Side-chain swaps in a minibinder against adenosylcobinamide kinase

The starting design is a 67-residue minibinder that lays two helices against adenosylcobinamide kinase from Mogibacterium. All structures and binding changes described here are a computational model's predictions, not experimental observations.

Target: MMVLVTGGSGSGKSAFAEERALSFGNPNAYYAATMEVMDGESLRRVERHRQMREGKGWITLEQPRDIEDITGRIWSYDSVVLVECLTNLVANEMYREDEECENLKECIGKITGEIAAVADSVENLVVVTGDVFDDGVSAAPALRNYLQVLGNVNRELAAMADEVVEVVVGIPVYLKGDSARENSICF

Starting design: SERERIRRRAIAALRRRRERFRQLKAIFGDSDDEFDIALIEFELQRFPQRIEVLRAKFGDDFLDEFR

Folding the sequences together gives this model.
Amino acid sequence: MMVLVTGGSGSGKSAFAEERALSFGNPNAYYAATMEVMDGESLRRVERHRQMREGKGWITLEQPRDIEDITGRIWSYDSVVLVECLTNLVANEMYREDEECENLKECIGKITGEIAAVADSVENLVVVTGDVFDDGVSAAPALRNYLQVLGNVNRELAAMADEVVEVVVGIPVYLKGDSARENSICF
Amino acid sequence: SERERIRRRAIAALRRRRERFRQLKAIFGDSDDEFDIALIEFELQRFPQRIEVLRAKFGDDFLDEFR
């Protein structure tokens, strides 16, 4: 099964996605971390999160780009993978070696094709993505191109996924996958 | 109450989303690029579903305050 989880910063999307992934009950749970460690502050944050994840039974795979490569480190189809997050992955793929990719359509195709390959290699995949709207929208050329790539990756993954969930202030809003509505928060 | 606090935050989140969509349309809305057109259509279609789910949780008064 493939689940796409989206929402704004601070929406609770990460907590929902982790719970959703672990609820599949697979004996092997992999956390594919896409943040690239660039400084000491980022390193401390990454290490803190790794320790918390190990306490929950996660095996962390650090993969800033070329997400398909994690399939070589997963030994069993009886696995769940949580990819966190698509916003970092898109940035890392678009801005390799400080150069923006020249062909945005090829970049979109690479990312979506590699996520599909991961989805085929494991029983369950949960992908966390961000909204193009999370931090404001700018007409600046570099940001415009990033929003175009991220938005179209989100659209293509939403079409591919079995479930699409947007988390709004901790409330899961199922945009696709009516059979999964039983997991909605009750008040 | 906690429920009312969450309700107010949900309204604020939808208002931010509405403003951001308006900004997206300003940037991409007149484009002939198939990718830009598809992006706008995808983001537009998500808005009614959010409203319907949150209205179901908080009641019809939710819509009155959101407007």

Binder helix 1 runs past target V169, D131 and F133 to R144. Helix 2 follows the target helix bearing Q148, G151 and R155, then crosses strand residues E166, I171, V173 and L175. Swaps are always in the binder, and residue numbers above 67 always belong to the target.

(1) R9->H + D33->Y ranks worse than the starting design. R9 rests against target V169, while D33, in a loop, only grazes Q148. Histidine shortens the first side chain and tyrosine adds bulk at the second, but the model cannot place this mutant reliably, so the cause is unclear.

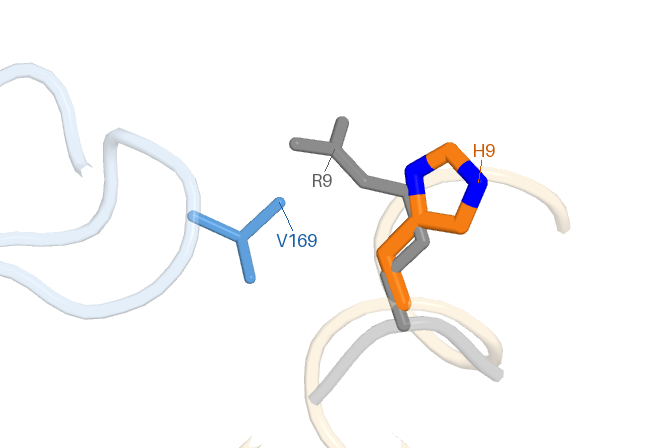
R9->H beside target V169, with the old side chain gray, the new one orange and target residues blue. Dashes in these pictures mark polar contacts in a single prediction; some don't hold up in repeat predictions, and the text doesn't count them.

(2) D36->T + L39->N also weakens predicted binding. D36 forms a salt bridge with target R144 and a hydrogen bond with Q148, and L39 covers G151. The mutant's position is uncertain, but it may miss the charge or the nonpolar cover over a glycine, which leaves room for a neighboring side chain.

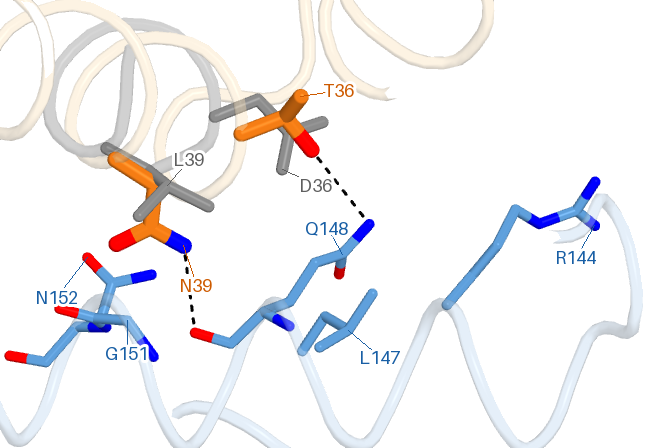
L39->N and D36->T with target R144, L147, Q148, G151 and N152.

(3) With Q23->F + E43->W, the model finds binding less likely. Q23 lies against target V137 and E43 against F133. Aromatic rings might seem suited to such nonpolar partners, yet no dependable arrangement emerges. Crowding is possible, though no contacts are available to show it.

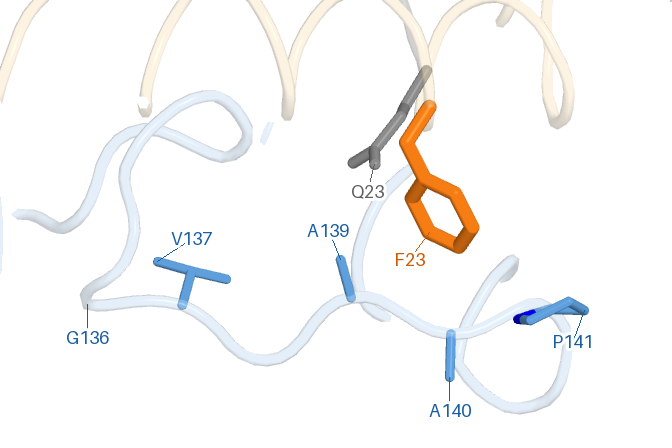
Q23->F near target G136, V137, A139, A140 and P141.

(4) Q23->M + L39->H ranks worse, again with an unresolved placement. Methionine is a flexible partner for target V137, whereas histidine brings a polar ring to the site over G151. As in mutant 2, losing the leucine may be the problem, but neither mutant changes it alone.

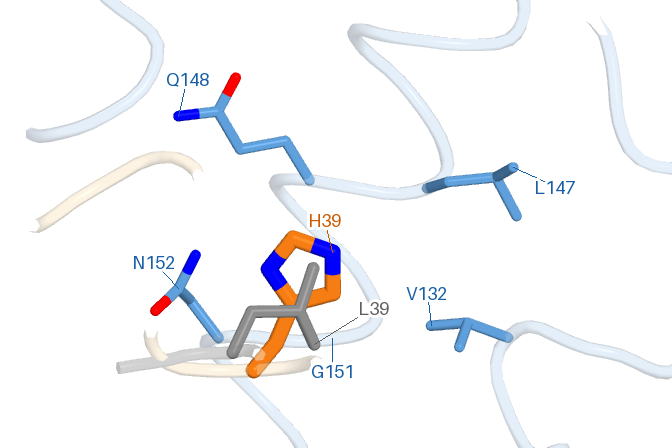
L39->H among target V132, L147, Q148, G151 and N152.

(5) Predicted binding is weaker for R17->N + A38->F. R17 pairs with target D131, and the small A38 sits against R155. Asparagine lacks arginine's charge and reach, and phenylalanine needs far more room than alanine. Either could matter, since the model does not settle on a bound structure.

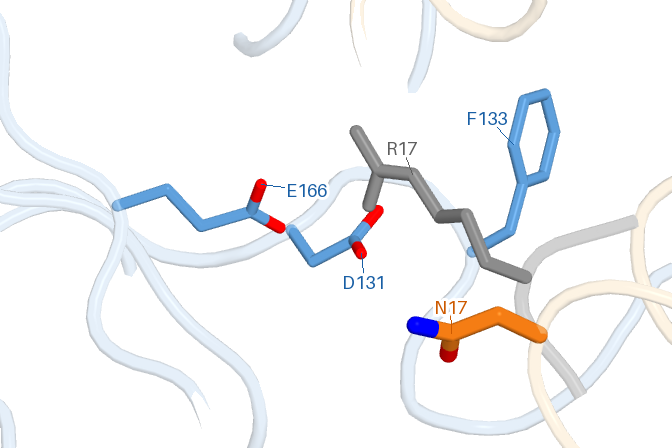
R17->N with target D131, F133 and E166.

(6) F42->H + L54->K ranks far worse. F42 lies across target N154, R155 and A158, and L54 meets I171. Both swaps make a hydrophobic contact residue more polar, which plausibly explains the drop, although the mutant's own contacts cannot be trusted.

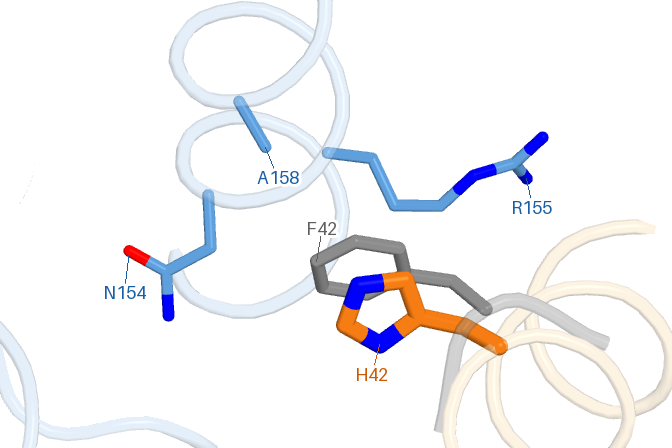
F42->H facing target N154, R155 and A158.

(7) R50->L + A56->Q ranks better and becomes the best design so far. R50 forms a salt bridge with target E166. Leucine gives that up but still touches E166 and adds V173, suggesting that nonpolar contact with the strands is worth more here than the ion pair. Q56 brushes N183 where alanine had no lasting contact, and may contribute too.

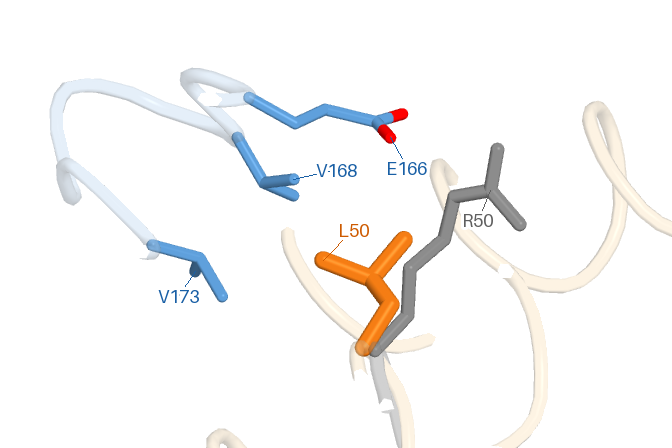
R50->L against target E166, V168 and V173.

(8) R17->K + F35->D strengthens predicted binding, and both swaps are carried forward. In the preceding design R17 pairs with target E166, while lysine reaches both D131 and E166. F35 lies against K105, I108 and N152, with a backbone hydrogen bond to N152; aspartate trades these for a salt bridge with K105. Binder R46 also replaces R20 as a partner of D131. Better charge matching is a reasonable explanation, though neither swap is isolated.

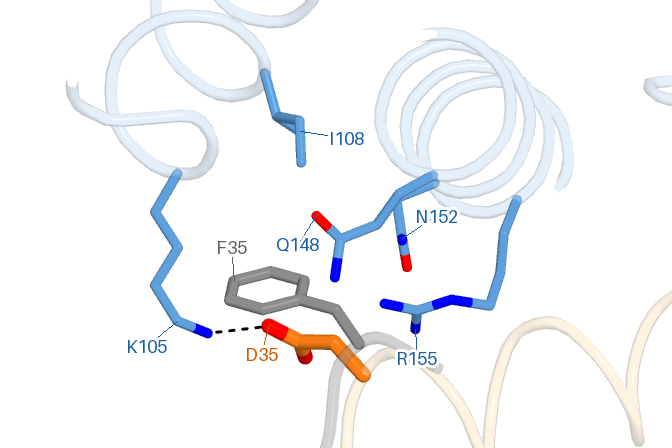
F35->D with target K105, I108, Q148, N152 and R155.

(9) K17->Q + R46->Q is less likely to bind, by the model, than mutant 8. Both original residues form salt bridges with target D131 and E166. Q17 retains only a hydrogen bond to E166, and Q46 only the contact with L175. Neutral amides appear to be poor substitutes for positive charge at this acidic patch.

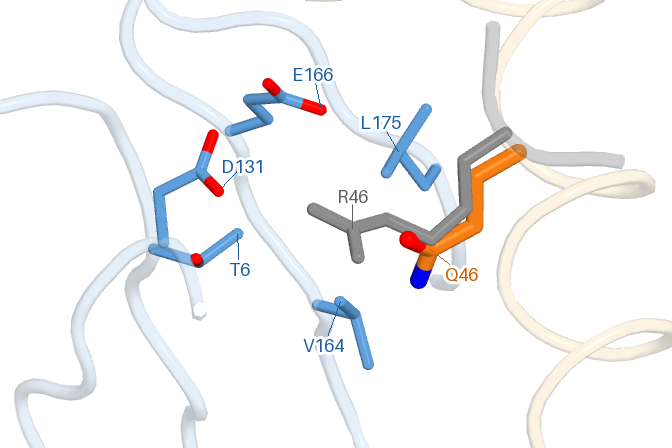
R46->Q with target T6, D131, V164, E166 and L175.

(10) I6->L + R20->D ranks far better and is now the best design so far. I6 only skims target V169 and I171, whereas leucine settles against V169. Position 20 touches F133 before and after. Elsewhere, binder F42 gains target F187, Q45 gains I185 and F187, and R46 loses its bridge to D131. Closer packing with the target's C-terminal tail may underlie the gain, but the contacts do not show which swap brings it about.

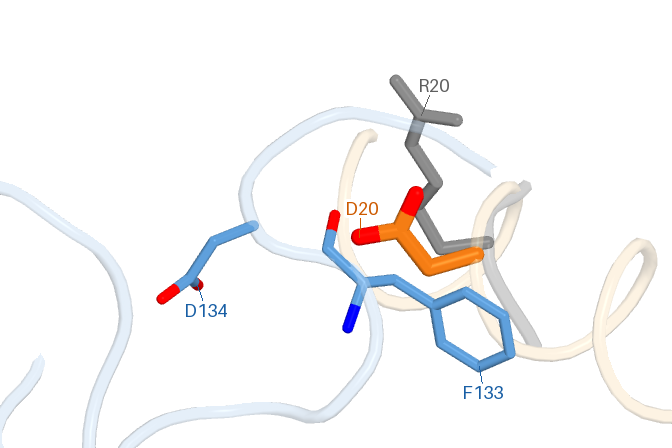
R20->D beside target F133 and D134.

(11) Predicted binding is much weaker with I27->D + F58->W. I27 rests against target R144, and aspartate makes a backbone hydrogen bond there, with no salt bridge. W58 touches I171 as phenylalanine does. New contacts appear at binder F21, D35 and E43, but F28 leaves target Q148, and D35 loses the bridges to K105 and R155 that it has in mutant 10. The interface seems to shift at the expense of useful contacts.

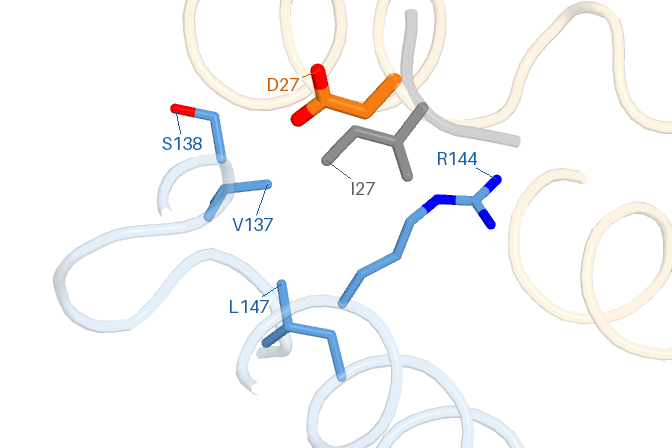
I27->D near target V137, S138, R144 and L147.

(12) R9->A + D30->S leaves the ranking essentially unchanged, and mutant 10 remains the reference. Alanine still touches target V169, and loop position 30 has no lasting target contact with either residue. Arginine's charge and length therefore seem dispensable at position 9.

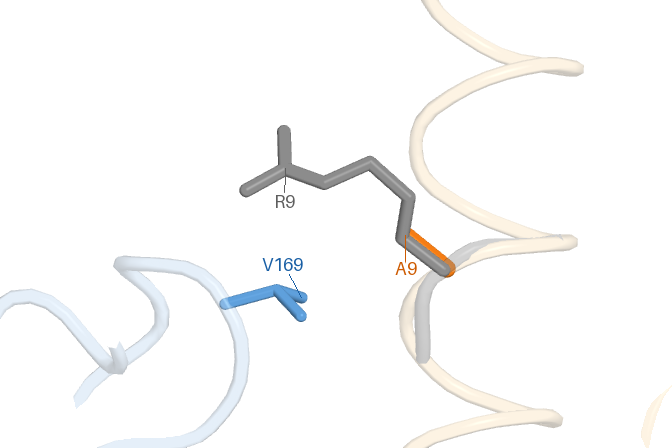
R9->A next to target V169.

(13) Q45->R + Q49->A ranks about level and is not kept. R45 preserves glutamine's contacts with target I185 and F187 and adds a hydrogen bond to the C186 backbone, while binder R46 gains I185. Q49 lies against L175 and N183, which alanine only skims. The gains and losses may cancel, or both positions may be tolerant.

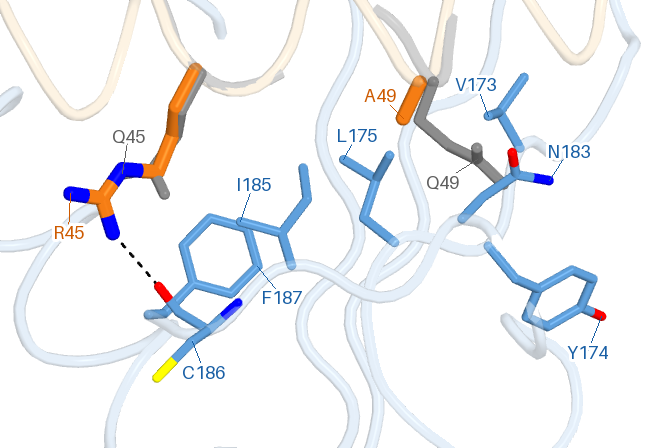
Q49->A and Q45->R with target V173, Y174, L175, N183, I185, C186 and F187.

(14) The model ranks L50->Q + F58->M worse. Q50 hydrogen-bonds to target E166 and touches V168 but gives up leucine's contact with V173. M58 scarcely reaches I171, which phenylalanine contacts steadily. Together with mutant 7, this suggests that nonpolar coverage of the strands counts for more than a polar link from position 50.

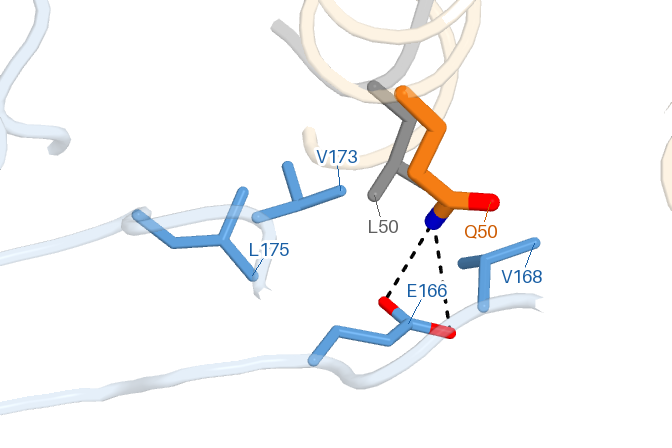
L50->Q with target E166, V168, V173 and L175.

(15) I27->Q + R46->G is far less likely to bind, by the model. Like D27 earlier, Q27 exchanges packing against target R144 for a backbone hydrogen bond. Glycine removes R46's bridge to E166 and contact with F187, hardly reaches L175, and may loosen the helix. Binder L50 picks up L175, but L6 loses V169. The loss of side-chain contact at both swapped sites probably contributes.

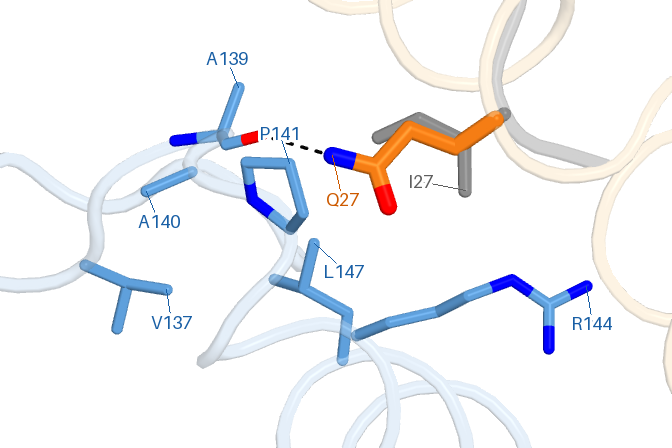
I27->Q near target V137, A139, A140, P141, R144 and L147.

(16) K17->Q + F42->E sharply lowers predicted binding. Q17 again reduces the salt bridges with target D131 and E166 to a hydrogen bond with E166. F42 spans N154, R155, A158 and F187, but glutamate touches only R155 and forms no salt bridge. Binder R46 regains D131, yet it and Q45 both lose their hold on the tail. As in mutant 6, a polar residue seems unable to replace the phenyl ring.

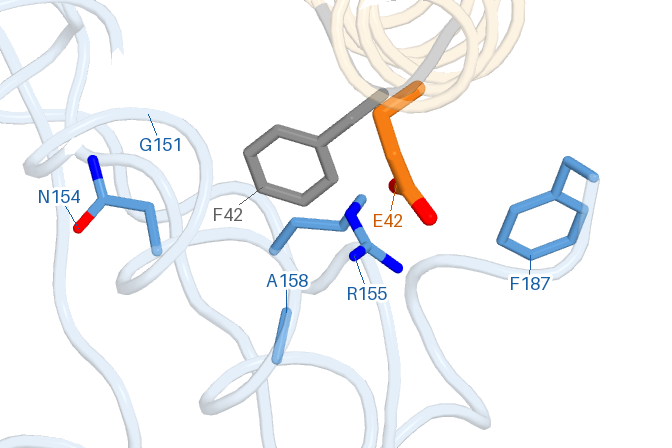
F42->E with target G151, N154, R155, A158 and F187.

(17) K17->I + L39->E ranks far worse. Isoleucine cannot form lysine's salt bridges and only grazes target D131 and E166. E39 still covers G151, but places a charge where leucine offers a nonpolar surface. Binder R9, D36 and F42 also lose contact with V169, Q148 and N154, respectively, so the disturbance appears to spread along both helices.

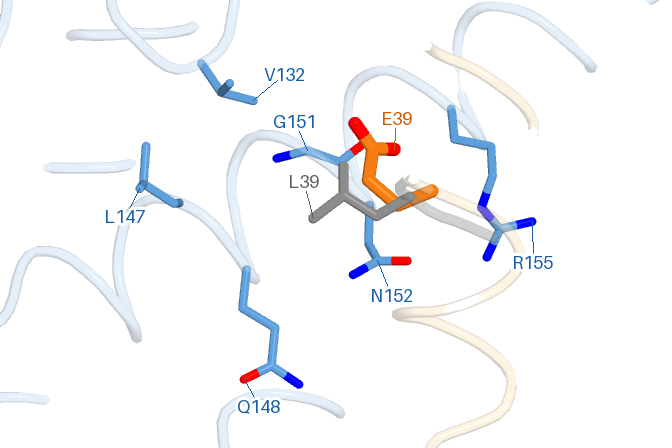
L39->E among target V132, L147, Q148, G151, N152 and R155.

The best design overall is mutant 10, which carries I6->L + R17->K + R20->D + F35->D + R50->L + A56->Q. It ranks far better than the starting design, and the model is confident of its interface.

Final design: SERERLRRRAIAALRRKREDFRQLKAIFGDSDDEDDIALIEFELQRFPQLIEVLRQKFGDDFLDEFR

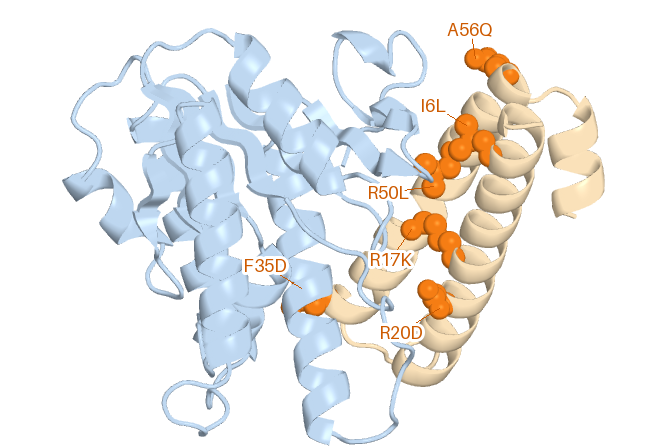
The whole final complex, with the target pale blue, the binder pale orange and side chains that differ from the start as orange spheres.

The predictions favor a hydrophobic binding face with charges matched to particular target sites. Because every mutant combines swaps, preferences at single positions remain inferences. On the nonpolar side, they favor L39 over target G151, F42 between R155, A158 and F187, and I27 against R144. L50, L54 and F58 cover the strand residues V173 and I171, and L6 meets V169. Binder L24, F28 and V53 also line the interface but are never varied.

For charge, the predictions favor positive residues at binder positions 17 and 46, facing the target's D131 and E166 patch, and aspartate at 35, facing K105 and R155. D36 supplies a hydrogen bond to Q148, and D20 belongs to a strongly favored pair without an evident charge partner. Positions 9, 30, 45 and 49 appear to allow some variation. The changes to avoid are neutralizing 17 or 46, thinning the contact with I171, and placing polar or charged residues at 27, 39 or 42, even where a nearby target arginine seems to invite an acid.